Scientist: The target is a peptidase M16 C-terminal domain-containing protein from Synechococcales: MLAGQIPRGVSELLLAGVGDLGWTAQAPQRLAGPGGIGSSCLATSPDETEQLVLMLGTTTTPLGADQALALRLLHCHLGIGMSSRLFVALREEHGLAYDVGVHHPARLGDAPFVMHLSSSADRAADATRELLNEWQRLLQEPISPAELELALAKFRSQEALGRQTSSQLADRQALVLGHGLPMDFADRSLEAAAALSPEDLHRAACTLLTQPCLSLCGPSTALRAAEREWGRHALNNP

The starting nanobody, numbered sequentially along its chain, is: DVQLQESGGGLVQAGGSLRLSCAASGSVSSFAAMGWWRQAPGKEREFVARIASNGRTILADSVKGRFTISIDSAENTLALQMNRLKPEDTAVYYCFATGREDYWGQGTQVTVSS

Predicted structure:
Amino acid sequence: MLAGQIPRGVSELLLAGVGDLGWTAQAPQRLAGPGGIGSSCLATSPDETEQLVLMLGTTTTPLGADQALALRLLHCHLGIGMSSRLFVALREEHGLAYDVGVHHPARLGDAPFVMHLSSSADRAADATRELLNEWQRLLQEPISPAELELALAKFRSQEALGRQTSSQLADRQALVLGHGLPMDFADRSLEAAAALSPEDLHRAACTLLTQPCLSLCGPSTALRAAEREWGRHALNNP
Amino acid sequence: DVQLQESGGGLVQAGGSLRLSCAASGSVSSFAAMGWWRQAPGKEREFVARIASNGRTILADSVKGRFTISIDSAENTLALQMNRLKPEDTAVYYCFATGREDYWGQGTQVTVSS
Repeated sequence: MLAGQIPRGVSELLLAGVGDLGWTAQAPQRLAGPGGIGSSCLATSPDETEQLVLMLGTTTTPLGADQALALRLLHCHLGIGMSSRLFVALREEHGLAYDVGVHHPARLGDAPFVMHLSSSADRAADATRELLNEWQRLLQEPISPAELELALAKFRSQEALGRQTSSQLADRQALVLGHGLPMDFADRSLEAAAALSPEDLHRAACTLLTQPCLSLCGPSTALRAAEREWGRHALNNP
Repeated sequence: DVQLQESGGGLVQAGGSLRLSCAASGSVSSFAAMGWWRQAPGKEREFVARIASNGRTILADSVKGRFTISIDSAENTLALQMNRLKPEDTAVYYCFATGREDYWGQGTQVTVSS
């Protein structure tokens, strides 16, 4: 039924739920920047605005792969809602962000996992350092049990909201069938998520979220300030 | 329609123990997980413990080493054994079950006097 009748654009439609325009920055690509050294994973794009746009990320596993569920929960913890770690740390506590979140779409191929942030250009050094620190924190320590429970609640809520209409159910079923997954994949995911521990999420981060690439877009002074922070940060010097 | 009913709450002195139980109208083994949350006066509801269908348990840091969560299949109940209770454990404790839908009990009061 659905596999042979899925419109060509279904996968692209699901990817577009993350904002295709902001994606033109080249994260999570492994690029040497202009004049870059081959081991550095940095891209810069000049744009003479008042803002710096940062994307920090890497490619990860496709939907249904091992540890993919742990990344979906990390996404909920880091980027979903006003209680999320990135919103609290970068927008509320530091006042660094106009926009902040995580891009981690469901897709047939390897999915990106990208922290994104927009900041005023004059805060470029602080914004870069704090974004890098938040990524590094995922690698250094597990989230707390309380943080995991909030992420699980967000995950269950997102699954429930995506199943409220006949169109949403059909879209979910088309995605599942397009990946070759069983029809009860969503129910199986909810059950499997309930068995995860903070250590499982930490293990997934340490396996799949190592050595991210940084993509920057903004005025030259902001780019230089951000490049200095990247150059000396532990994520760039493992 | 799943019904959850807590019991075992009450007043206890600091350092004491209580055992909470939660009876479910359906099989406790049919949920993806069951657990306990609590709400102290003037505070938001907070996580206490979870047990998944495969038996894995997760406890909040504030209760590790003092509380134990378990399923009693013979009695068809979820239990929370609470030892070395402190005044800050005073709260209404809610039984929670999840799978395709989330279910909450009505809560049972636990009061720990100093």

Colleague: Every structure and binding outcome here comes from prediction, with nothing measured.

Scientist: What does R56Y+D102L do to the nanobody?

Colleague: In CDR2, R56 hydrogen-bonds to the target's A195 backbone and S197 and forms a salt bridge with D200. In CDR3, D102 pairs with target R156. The mutant is far less likely to bind than the starting design, by the model. No reliable pose emerges. Removing both charged partners plausibly costs too much, though their effects can't be separated.

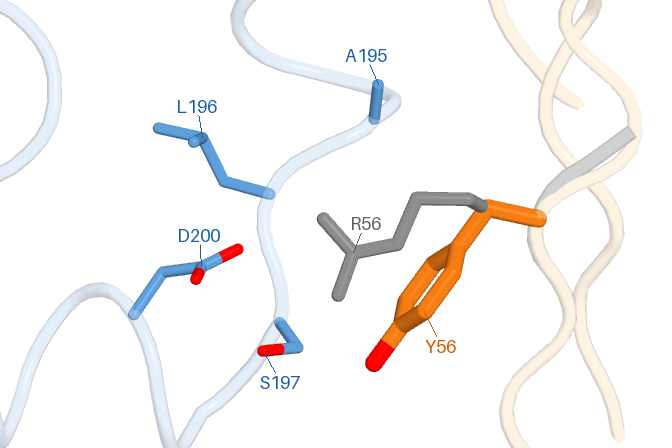
R56Y is shown near target A195, L196, S197 and D200, with the old side chain gray, the new one orange and target residues blue. Dashes in these pictures mark polar contacts in a single prediction; the discussion ignores those that don't recur across predictions.

Scientist: And N54D, also in CDR2?

Colleague: N54 only grazes target A195. The model makes binding much less likely than for the incumbent, still the starting design. D54 holds no lasting contact, and the binder's framework D61 loses its packing against target P145. An added negative charge may be unwelcome near a surface carrying E191 and D200.

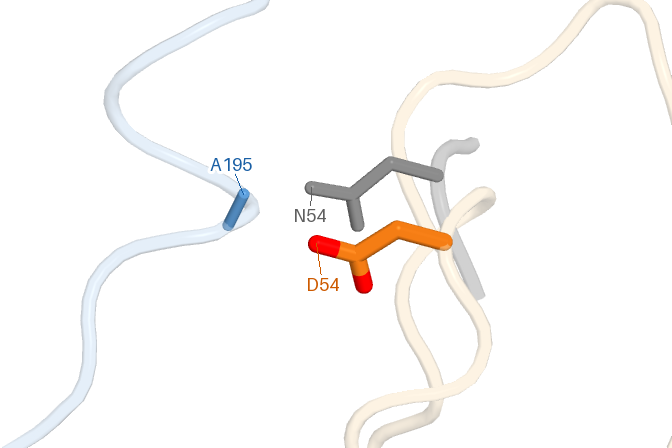
N54D is shown beside target A195.

Scientist: What about G99T in CDR3?

Colleague: G99 just brushes target L190. This mutant is more likely to bind, by the model, and becomes the incumbent. T99 lightly touches target R156 and L190, while binder I58 loses its packing on target P145. These contacts don't explain the gain, though replacing glycine might steady the loop.

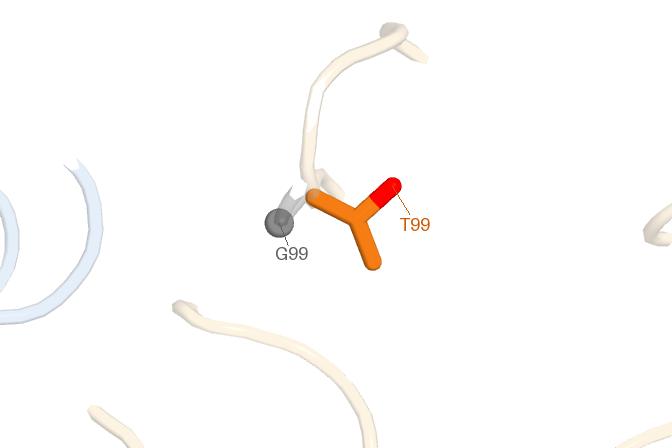
G99T is shown with no target residue near enough to draw.

Scientist: With T99 in place, how does A33N+R50Y fare?

Colleague: A33, in CDR1, scarcely reaches target A194. R50, in CDR2, lies against target E149, forms a salt bridge with it, and hydrogen-bonds to the backbones of A194 and L196. Predicted binding becomes far less likely, and the mutant has no trustworthy placement. Tyrosine probably cannot reproduce arginine's network, but N33 may contribute too.

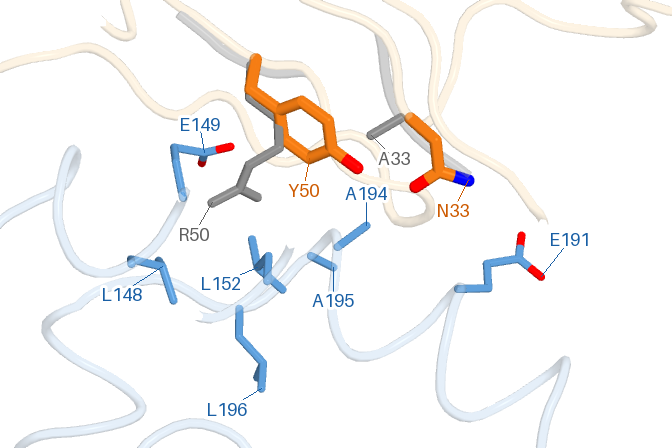
A33N+R50Y is laid onto the earlier pose, among target L148, E149, L152, E191, A194, A195 and L196.

Scientist: What happens with R100L?

Colleague: This CDR3 arginine forms a salt bridge with target D187 but also sits near the like-charged R163. By the model, the mutant is much less likely to bind than the incumbent. No dependable pose is found. In this particular sequence, the salt bridge may be worth more than relief from the repulsion.

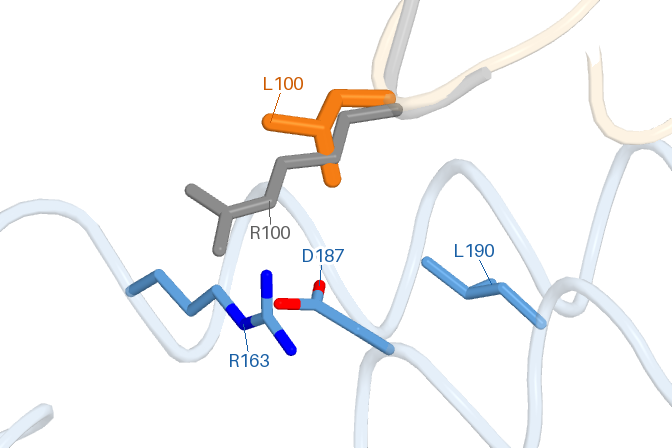
R100L is overlaid on the earlier pose near target R163, D187 and L190.

Scientist: And I58M+T98E?

Colleague: I58, in CDR2, rests against target S197, while T98, in CDR3, packs against and hydrogen-bonds to target R156. The modelled chance of binding drops sharply, with no convincing pose. Glutamate might seem a natural partner for R156, but either longer side chain could fit poorly, and the pair doesn't reveal which matters.

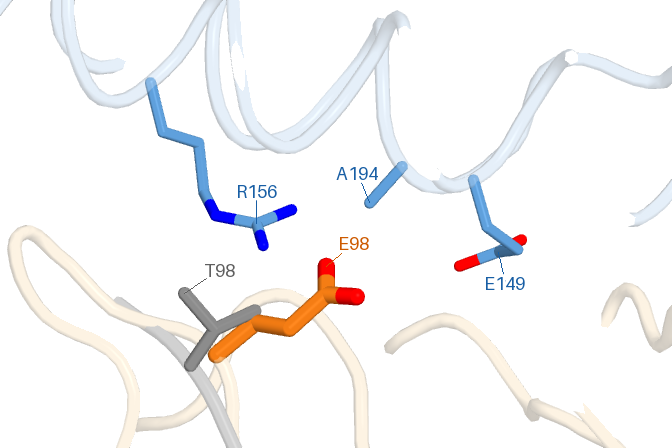
T98E is laid onto the earlier pose with target E149, R156 and A194.

Scientist: What does S53A do?

Colleague: S53, in CDR2, hydrogen-bonds to target E191. The model rates this mutant less likely to bind. A53 keeps no steady contact, which suggests that the serine's hydrogen bond helps hold the loop against the target helix.

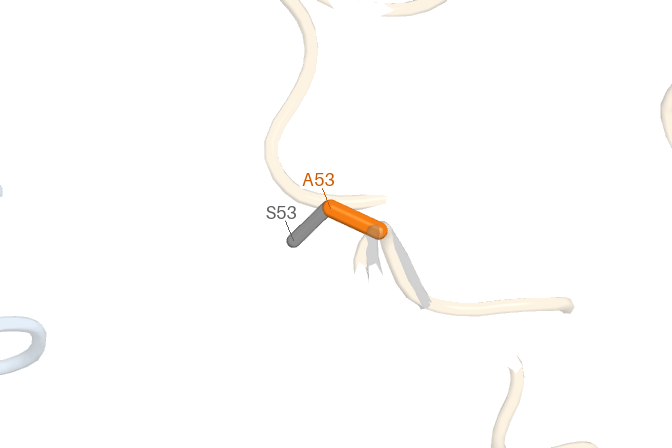
S53A is shown with the old binder laid onto the new pose and no target residue within drawing range.

Scientist: How about R50K+I58Q?

Colleague: R50 links target E149 to the A194 and L196 backbones, and I58 contacts target S197. Binding is far less likely in the prediction, and the pose is uncertain. Lysine keeps the charge but lacks arginine's broad, multi-donor head, so it may not reach all those partners. The glutamine could also be responsible.

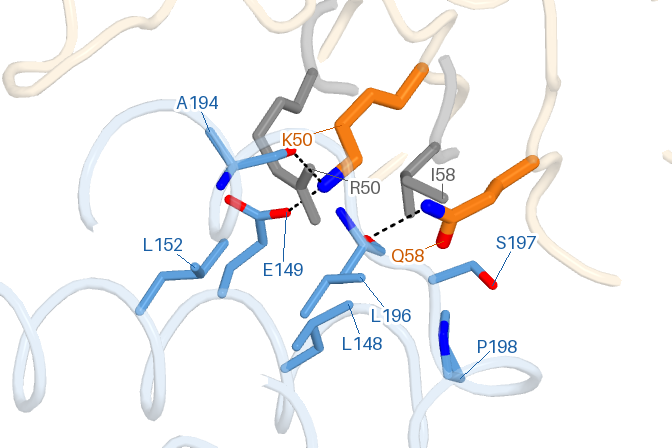
R50K+I58Q is shown with target L148, E149, L152, A194, L196, S197 and P198.

Scientist: And T98S on its own?

Colleague: T98 offers target R156 both a hydrogen bond and a packing surface. With serine, the nanobody is less likely to bind, by the model. S98 instead lies against target M82 and hydrogen-bonds to S83, including its backbone, outside the incumbent's site. Threonine's methyl group may help seat CDR3 against R156.

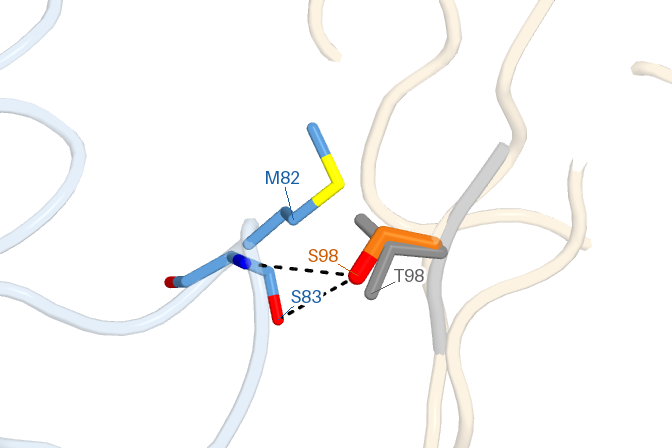
T98S is shown near target M82 and S83, with the old binder laid onto the new pose.

Scientist: What comes of I58T+R100D?

Colleague: I58 leans on target S197, and R100 pairs with target D187 close to R163. The model finds this mutant far less likely to bind. Neither new residue maintains a contact, the pose shifts, and binder R50 loses its hydrogen bond to the target's L196 backbone. D187 may repel the new aspartate, although the substitution at 58 could share the blame.

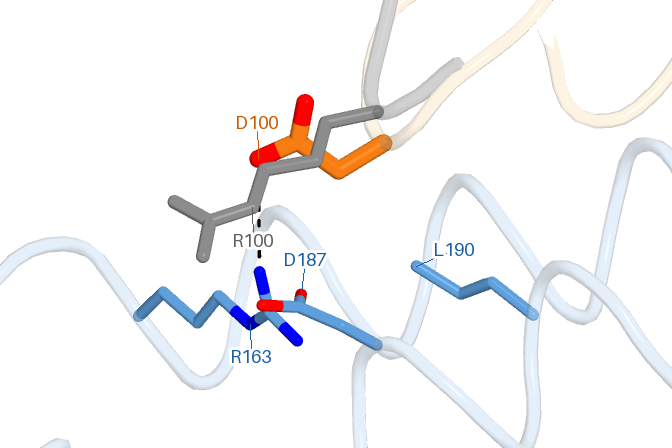
R100D is shown with target R163, D187 and L190.

Scientist: What about A32P in CDR1?

Colleague: A32 sits against target E191. Proline leaves binding much less likely, according to the model. The nanobody adopts a different pose, with P32 against target L150. Proline's constrained backbone may reshape the loop so that the earlier fit is lost.

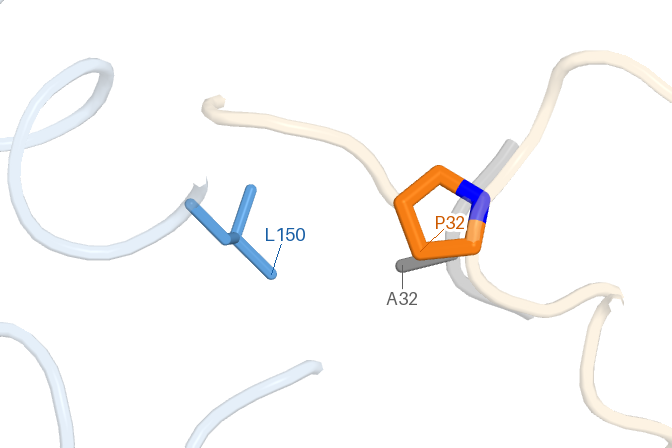
A32P is shown beside target L150, with the old binder superimposed on the new pose.

Scientist: How does I58V+D102Q compare?

Colleague: I58 touches target S197, and D102 forms a salt bridge with target R156. By the model, the mutant is more likely to bind, so both substitutions join T99 in the incumbent. V58 packs against target P145, S197 and P198, and Q102 hydrogen-bonds to R156, while binder R56 loses its hydrogen bond to S197. Compact valine may nestle better between the prolines while glutamine preserves a polar link, but neither can be credited alone.

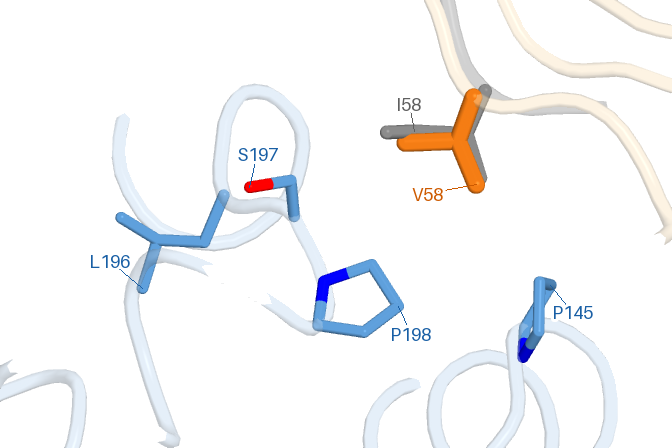
I58V is shown among target P145, L196, S197 and P198.

Scientist: What does R100L do in this background?

Colleague: R100 still pairs with target D187 beside R163. This time the model finds binding about as likely as for the incumbent, which keeps its arginine. L100 packs against target L190, so hydrophobic contact and reduced repulsion may offset the lost salt bridge. The contrast with the earlier R100L suggests that the interface depends less on that bridge once V58 and Q102 are present.

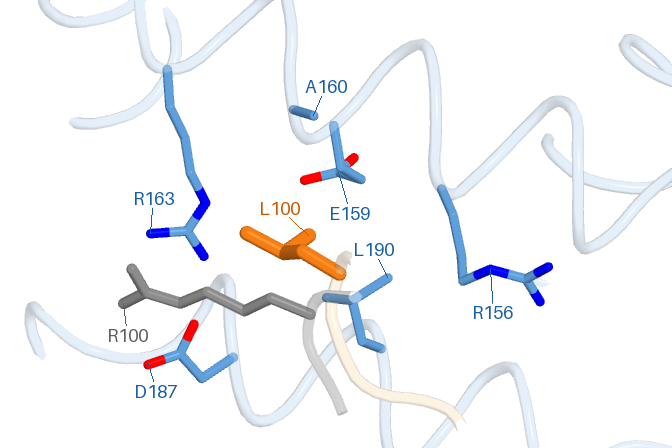
R100L is shown with target R156, E159, A160, R163, D187 and L190.

Scientist: And A52V in CDR2?

Colleague: A52 lies against target A195. The predicted likelihood of binding falls steeply, and no credible pose remains. Two alanines meeting closely probably leave little room for a branched side chain, and pushing the loop outward could disturb its neighbouring hydrogen bonds.

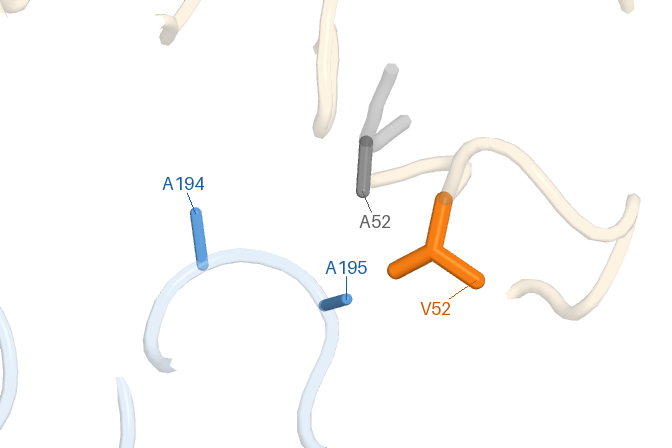
A52V is shown beside target A194 and A195.

Scientist: What about S53N?

Colleague: S53 donates a hydrogen bond to target E191. The chance of binding is essentially unchanged in the model, and the incumbent stays. N53 also hydrogen-bonds to E191. Together with S53A, this suggests that having a donor matters more than which of the two residues supplies it.

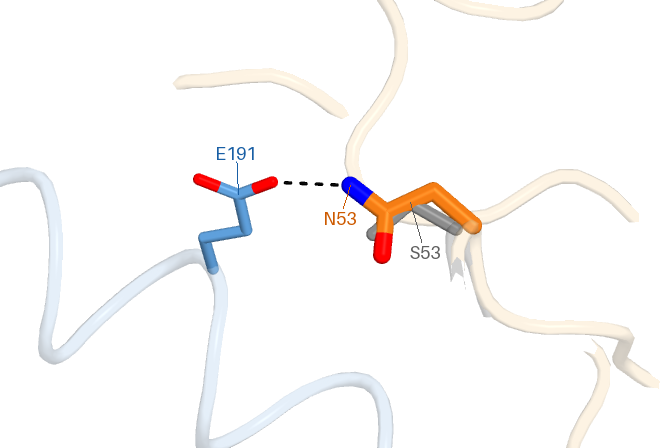
S53N is shown beside target E191.

Scientist: Which design comes out best overall?

Colleague: The one carrying I58V+G99T+D102Q. It is more likely to bind than the start, by the model, and its interface is confidently predicted: DVQLQESGGGLVQAGGSLRLSCAASGSVSSFAAMGWWRQAPGKEREFVARIASNGRTVLADSVKGRFTISIDSAENTLALQMNRLKPEDTAVYYCFATTREQYWGQGTQVTVSS

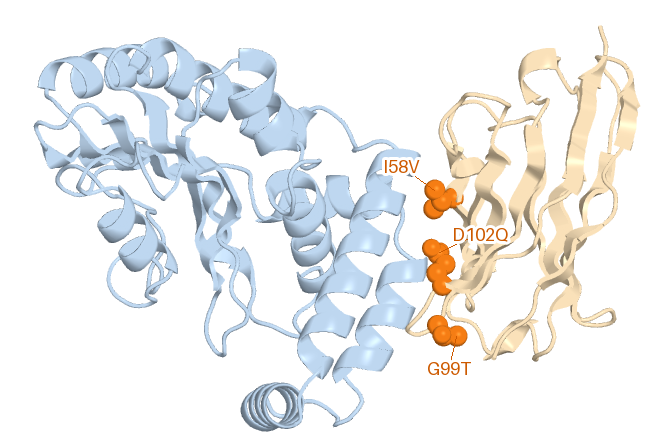
The final complex shows the target in pale blue and the binder in pale orange, with the side chains of I58V, G99T and D102Q as orange spheres.

Scientist: So what does this target want from a binder?

Colleague: The predictions favor polar partners and compact packing along a mostly helical surface. In CDR2, that means R50 for target E149 and the A194 and L196 backbones, and R56 for target D200 and the A195 backbone, though both arginines change only in paired substitutions. It also means a small alanine at 52, a hydrogen-bond donor at 53 for target E191, and valine at 58 by the target's prolines. Framework W37, F47 and D61 cover the target's E149 and P145 patch but go untested.

In CDR3, the predictions favor threonine at 98 against target R156, threonine over glycine at 99, and a polar partner for R156 at 102, where glutamine serves alongside V58. Position 100 takes arginine for target D187, with leucine tolerated only in the V58 and Q102 background.

They argue against proline at 32, extra bulk at 52, aspartate at 54, and trimming S53 to alanine or T98 to serine. Acids at 98 and 100 also look unfavorable, on the weaker evidence of paired substitutions.